Engineer: The target is the acetolactate synthase II small subunit from Gammaproteobacteria.

Target sequence: MRYQFEMTLRRAEGALVRVLGTTERRGFRPLTFEGAAGEDDDRWSLRMTVEGDRAASALQGQLAKLYDCLSVEVQPCR

Starting nanobody, numbered sequentially along the chain: EVQLLESGGGEVQPGGSLRLSCAASGFTSDDDFSHWYRQAPGKQREWVSTILNSEMPFYASSVKGRFTISRDNAKNTLYLQMSSLRAEDTAVYYCAKFRLDPEDDRWVEYWGQGTLVTVKP

Modelled complex:
């Protein structure tokens, strides 16, 4: 099953890497990873596609716990 | 003692290539995530590339298609193959390993001393 995550993160040096590491640690495989500056200089907008056999809501809950994470939404990919 | 030592930096012409190496020692876990960062003069250090334990690579958009991250687990060495180099790639390049401490959810960050890459104008 493939899922698309859309996140807003605090713009901290390690924020993007912590998302990737958390995703792999929770048994999901990141397939794509795209980030851009958000509405201001203090935030990243991130779009990530992942593959896994576990419930995507479990990964969503773990990503939402990251201090860097301001929001996280998930939907299945076609 | 945990140590990361970068090598392979130097001067290169635009369009040229370099391969950076990072020798890691003192690590007792395979759970560390390996990264390259760079810092140009007067700028903040920026993420360049990450290789996951699954060996899936990810790249910043500014280097995608030109840089390749890889590693040799037998030698405990991380590599960054850089090609099509441009003046804006001039920076000190840092090898880094980040590890999530499972007991307190704190990230532990290990950094090398850096290796200078200069792309002549």
């Amino acid at each position: 099953m493939r899922y698309q995550f859309e996140m807003t993160l605090r713009r901290a040096e390690g924020a993007l890497v912590r998302v990737l590491g958390t995703t792999e640690r929770r048994g999901f495989r990141p397939l794509t990873f795209e980030g851009a500056a958000g509405e201001d200089d203090d935030r990243w907008s991130l779009r990530m596609t992942v593959e896994g056999d576990r419930a995507a809501s479990a990964l969503q809950g773990q990503l939402a716990k990251l201090y860097d994470c301001l929001s996280v939404e998930v939907q299945p990919c076609r | 003692e945990v140590q990361l030592l970068e090598s392979g930096g130097g001067e290169v012409q635009p369009g040229g290539s370099l391969r950076l190496s990072c020798a890691a020692s003192g690590f007792t876990s395979d759970d560390d995530f390996s990264h390259w960062y760079r810092q140009a003069p007067g700028k903040q250090r920026e993420w360049v590339s990450t290789i996951l334990n699954s060996e899936m690579p990810f790249y910043a958009s500014s280097v995608k298609g030109r840089f390749t991250i890889s590693r040799d687990n037998a030698k405990n060495t991380l590599y960054l193959q850089m090609s099509s180099l441009r003046a804006e790639d001039t920076a000190v390049y840092y090898c880094a390993k980040f590890r999530l401490d499972p007991e307190d959810d704190r990230w532990v960050e290990y950094w090398g001393q850096g290796t200078l890459v200069t792309v002549k104008p």

Analyst: All structures and binding outcomes here are computed predictions, with no experiment behind them.

Engineer: Judge the binder's F58I variant: does predicted binding drop?

Analyst: Yes, it drops sharply. In the starting design, F58 in CDR2 lies against target L20 and the strand running through P30, L31, T32 and F33. With isoleucine, the binder cannot be placed reliably, which suggests that this patch needs a broad ring as well as hydrophobicity.

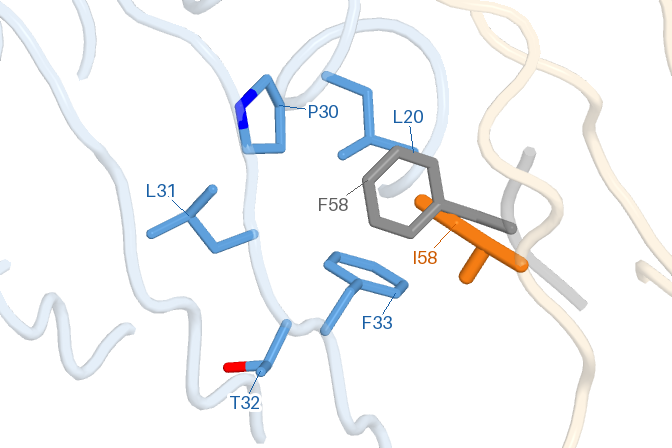
F58I beside target L20, P30, L31, T32 and F33, with the old side chain gray, the new one orange and target residues blue. Only one of the repeated predictions is pictured each time, with dashes for its possible hydrogen bonds; the description keeps to bonds found in a majority of the models.

Engineer: Is the D31G, L52H, N53Y variant an improvement over the start?

Analyst: No, it's a predicted step backward. Binder D31 originally forms a salt bridge with target R25, L52 rests on target E24 and P30, and N53 has a backbone hydrogen bond to E24. The variant's placement is uncertain, and no single mutation can be blamed.

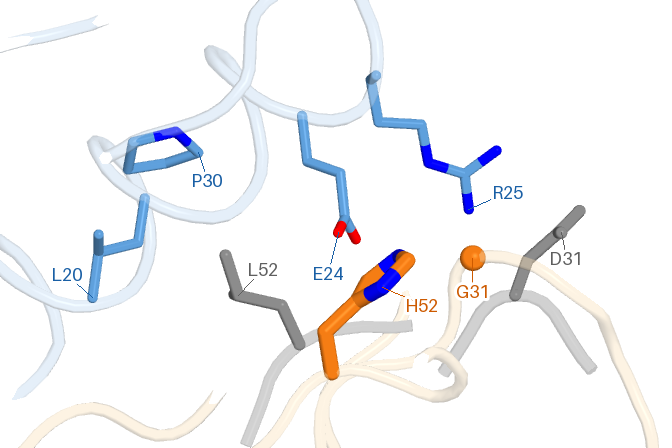
L52H and D31G laid onto the earlier pose, with target L20, E24, R25 and P30.

Engineer: F33K, T50G and W107Q together would impair recognition of the target. True?

Analyst: True, predicted recognition is badly impaired, and no dependable pose emerges. Binder F33 covers target G21 and E24, T50 meets target L20, and W107 lies over target R18 and G21. Changing all three probably strips much of the cover from that helix.

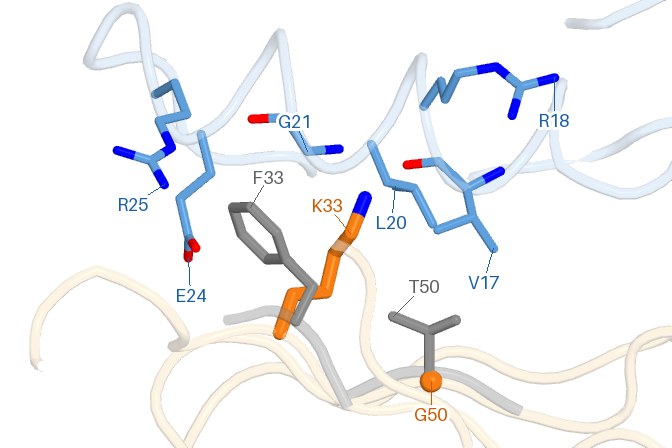
F33K and T50G laid onto the earlier pose, with target V17, R18, L20, G21, E24 and R25.

Engineer: Does combining N53L, M56Y and F58D make a weaker binder?

Analyst: Yes, much weaker in the prediction, with no clear docking position. Binder N53 has its backbone bond to target E24, while M56 only grazes target R29, P30 and L31. Putting a charge where F58 covers a largely nonpolar patch is a plausible cause, though this variant doesn't isolate it.

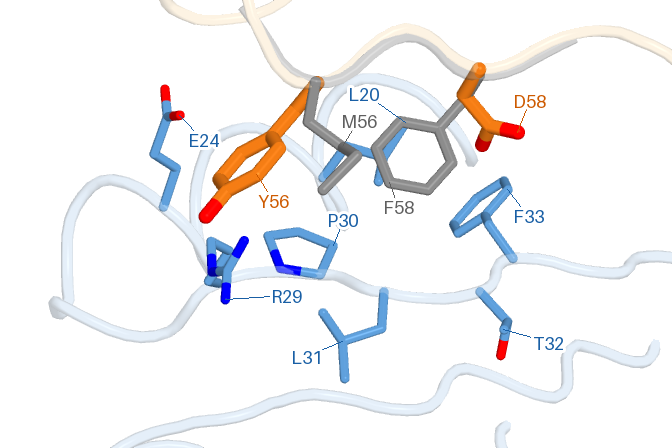
F58D and M56Y laid onto the earlier pose, with target L20, E24, R29, P30, L31, T32 and F33.

Engineer: Judge L52G: does binding drop?

Analyst: Yes, predicted binding falls steeply. Binder L52 touches both E24 on the target's helix and P30 on its strand. Glycine has no side chain to span them and may also loosen CDR2, which could explain why no convincing complex is predicted.

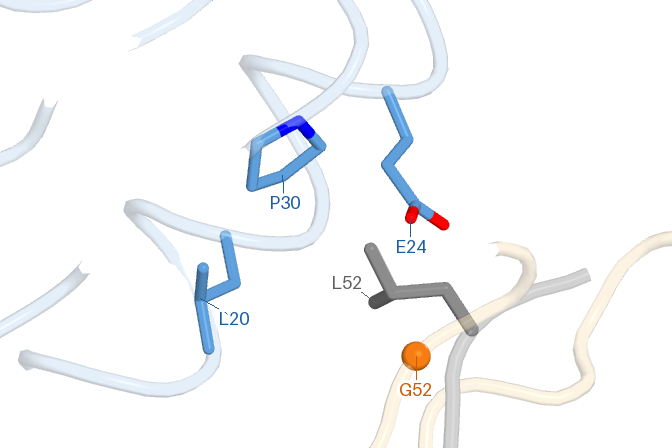
L52G with target L20, E24 and P30.

Engineer: Is F58V an improvement over the start?

Analyst: No, it's a step backward in predicted binding, and the pose is unresolved. Like isoleucine, valine presumably cannot match the ring's reach from target L20 across the neighboring strand. The contacts don't explain why the smaller valine costs less than isoleucine.

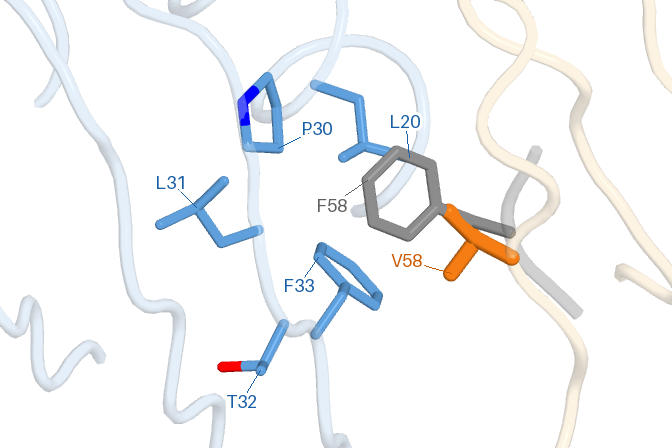
F58V with target L20, P30, L31, T32 and F33.

Engineer: N53L alone would impair recognition. True?

Analyst: Not true; predicted recognition improves, and this becomes the current lead. The CDR2 residue keeps its backbone hydrogen bond to target E24, so that bond doesn't need asparagine. Binder framework residue W47 also gains contact with target V17, but the local contacts give no clear reason for the improvement.

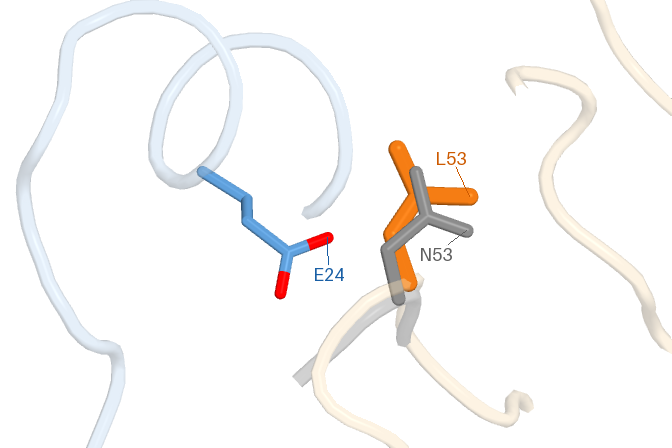
N53L with target E24.

Engineer: Does adding L52S, F98W and E109Q make the current lead a weaker binder?

Analyst: Yes, it is predicted to be far weaker, with no trustworthy pose. Serine shortens binder residue 52 beside target E24 and P30. In CDR3, tryptophan may crowd the place where F98 meets target G14 and V17, while glutamine removes the charge that E109 pairs with target R18. Their separate costs are unknown.

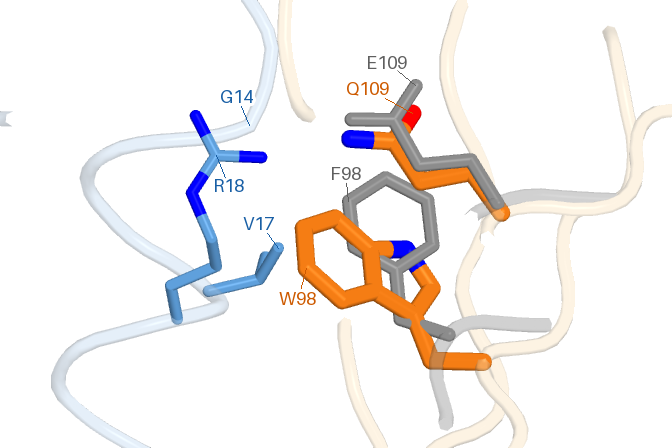
F98W and E109Q laid onto the earlier pose, with target G14, V17 and R18.

Engineer: Judge the binder's F33E mutation: does binding drop?

Analyst: No, predicted binding climbs, so F33E joins N53L in the current lead. This CDR1 phenylalanine rests against target G21, E24 and R25. Glutamate instead forms a salt bridge with R25, and binder D32 gains one too. Binder W47 picks up target L16, and L53 settles against E24. These gains apparently outweigh the like charge near target E24 and the loss of one hydrogen bond to it from binder S54.

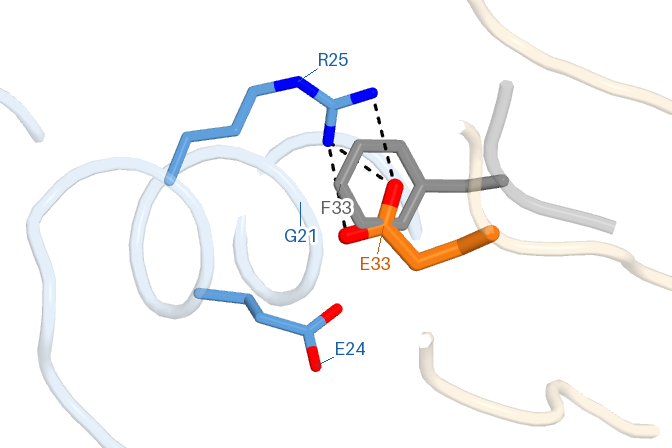
F33E with target G21, E24 and R25.

Engineer: Is L53Y an improvement over the current lead?

Analyst: No, it's a large predicted step backward. Leucine both leans on target E24 and makes a backbone hydrogen bond to it. Tyrosine keeps the packing but loses the bond, perhaps because its bulky ring pushes the backbone out of position.

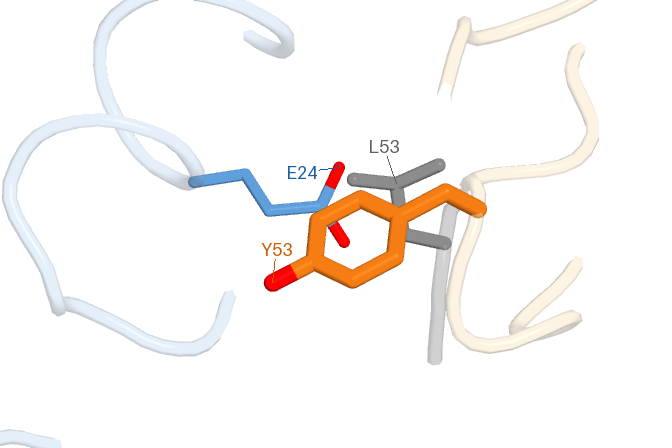
L53Y with target E24.

Engineer: L53H would impair recognition. True?

Analyst: True, modelled recognition is impaired. Histidine keeps the backbone bond to target E24 but gives up the packing. Binder S54 regains a hydrogen bond to E24, yet target R25 loses its salt bridge with binder D32 and its packing with W107. Leucine seems to suit this position by allowing both the bond and the packing.

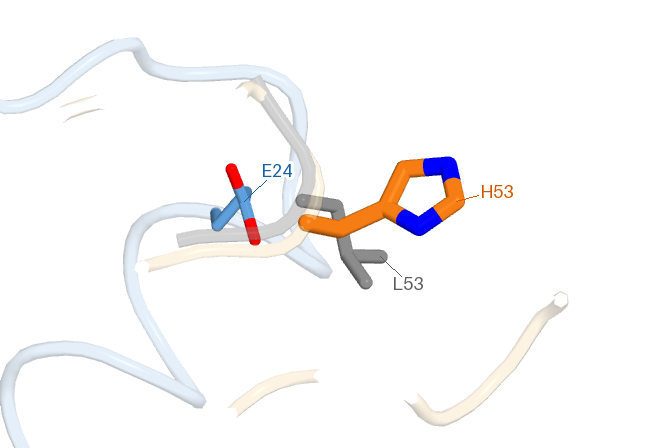
L53H with target E24.

Engineer: Does E109D make this a weaker binder?

Analyst: Yes, far weaker by prediction. Binder E109 forms a salt bridge with target R18 despite sitting near the negative target E13. Aspartate has the same charge but is one carbon shorter and scarcely reaches R18. Other contacts rearrange too: binder Q44 gains a hydrogen bond to target R11, for example, while binder Y37, W47 and L53 lose packing against target V17, L16 and E24, respectively. The shorter reach may therefore be only part of the cost.

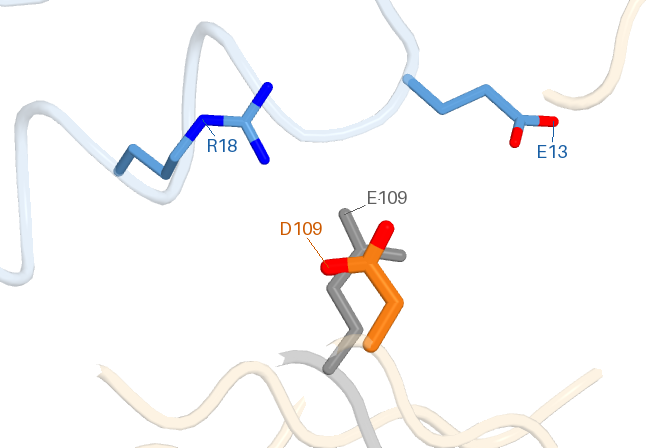
E109D with target E13 and R18.

Engineer: Judge S54R: does binding drop?

Analyst: Yes, computed binding drops. The backbone hydrogen bond from this CDR2 position to target E24 survives, but arginine brings a positive charge close to target R29. Repulsion between them is the likely penalty.

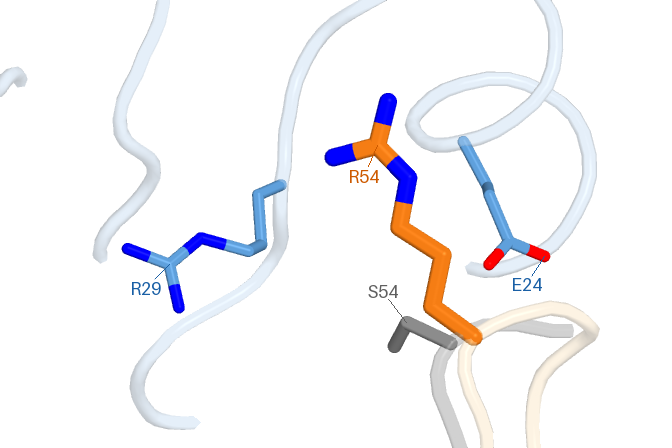
S54R with target E24 and R29.

Engineer: Is the H35F, L52R, E109K variant an improvement over the current lead?

Analyst: No, it's a major predicted setback, with no reliable placement. In the lead, binder H35 touches target V17, L52 fits against target E24 and P30, and E109 pairs with target R18. Lysine could repel R18, and the larger residues at 35 and 52 may not fit, but these effects can't be separated.

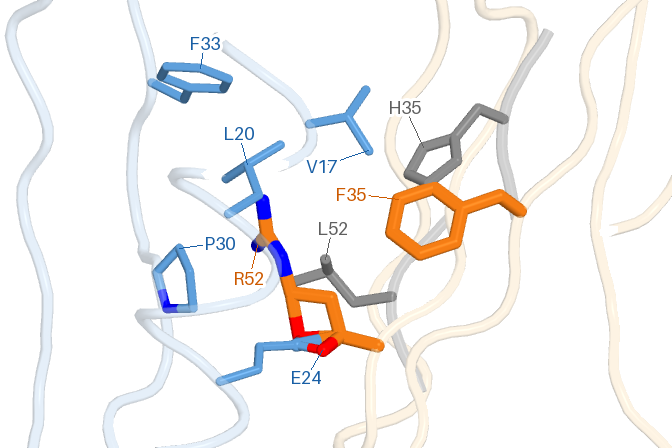
L52R and H35F with target V17, L20, E24, P30 and F33.

Engineer: W107E would impair recognition. True?

Analyst: True, recognition is expected to suffer. This CDR3 tryptophan spreads over target R18, G21 and R25. Glutamate forms salt bridges with target R25 and R26, and the pose shifts. Binder W47 gains contact with target E13 and G14, while binder H35 leaves target V17 and D32 loses its bridge to R25. The new charge pairs apparently don't make up for the ring.

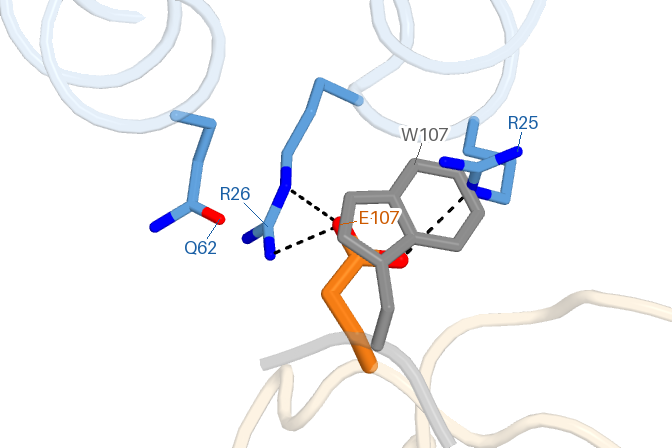
W107E with target R25, R26 and Q62, the old binder laid onto the new pose.

Engineer: Does W107A make a weaker binder?

Analyst: Yes, a much weaker one in the prediction, which finds no settled pose. Alanine cannot cover target R18, G21 and R25 as tryptophan does. It also offers no salt bridges in return, which may be why it costs more than glutamate.

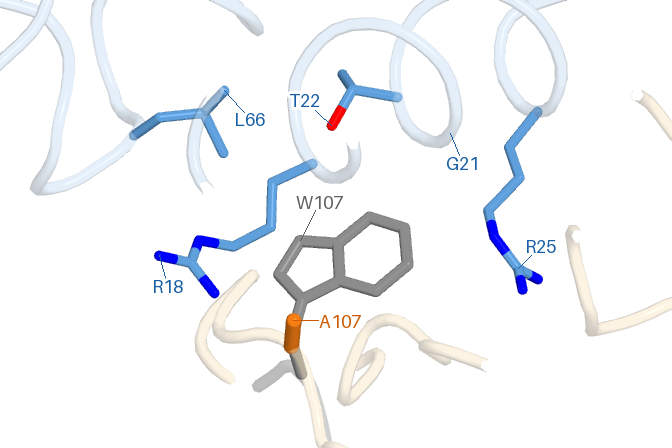
W107A with target R18, G21, T22, R25 and L66.

Engineer: Judge the D32Y, E55G, V108Y variant: does binding drop?

Analyst: No, predicted binding climbs, and all three mutations enter the current lead. Binder residue 32 trades its salt bridge with target R25 for a glancing touch, while neighboring D31 gains a salt bridge and a backbone hydrogen bond to R25. Binder E33 gains contact with target G21, though binder Y37, W47 and F58 each lose some packing. Positions 55 and 108 have no lasting contact with the target before or after. CDR1 may be seated better, but no one mutation can take the credit.

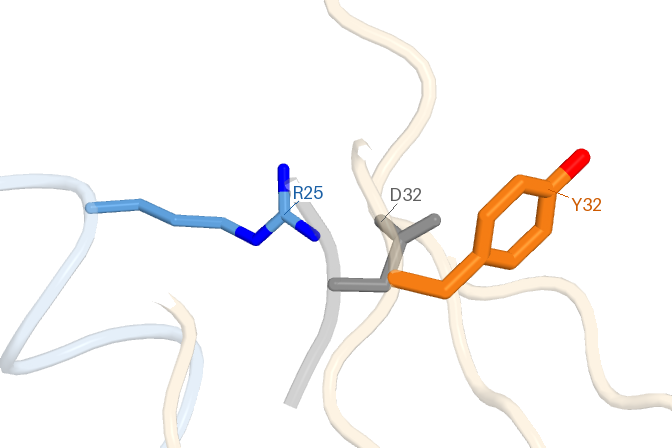
D32Y with target R25.

Engineer: Which design ranks best overall?

Analyst: The one carrying D32Y, F33E, N53L, E55G and V108Y. Its predicted binding is far better than that of the start, and its interface is modelled with confidence.

Its sequence: EVQLLESGGGEVQPGGSLRLSCAASGFTSDDYESHWYRQAPGKQREWVSTILLSGMPFYASSVKGRFTISRDNAKNTLYLQMSSLRAEDTAVYYCAKFRLDPEDDRWYEYWGQGTLVTVKP

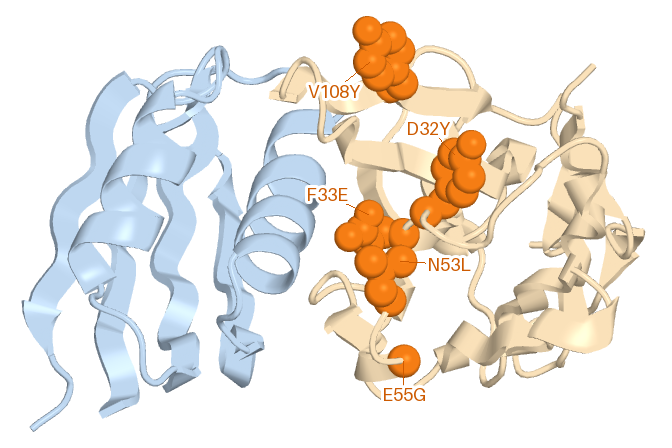
The whole final complex, with the target pale blue, the binder pale orange and side chains that differ from the start as orange spheres.

Engineer: What does this target want from a binder?

Analyst: The predictions favor nonpolar cover over the target's helix and adjacent strand. Single mutations support phenylalanine at binder position 58 over target L20, P30 and F33, leucine at 52 against target E24 and P30, and tryptophan at 107 along the helix from target R18 to R25. At binder position 53, leucine fares best of the residues tried, with its backbone bond to target E24 intact.

They also favor acidic side chains facing the helix's arginines. In the final model, binder D31 and E33 pair with target R25, and D105 with target R26. Glutamate is preferred to aspartate at binder position 109, although its bridge to target R18 is absent from that model. Framework residues Y37, R45 and W111 surround target E13, but no variant tests them.

The changes to avoid, by these predictions, are shrinking binder residue 52, 58 or 107, putting tyrosine or histidine at 53, and placing a positive charge at 54 beside target R29.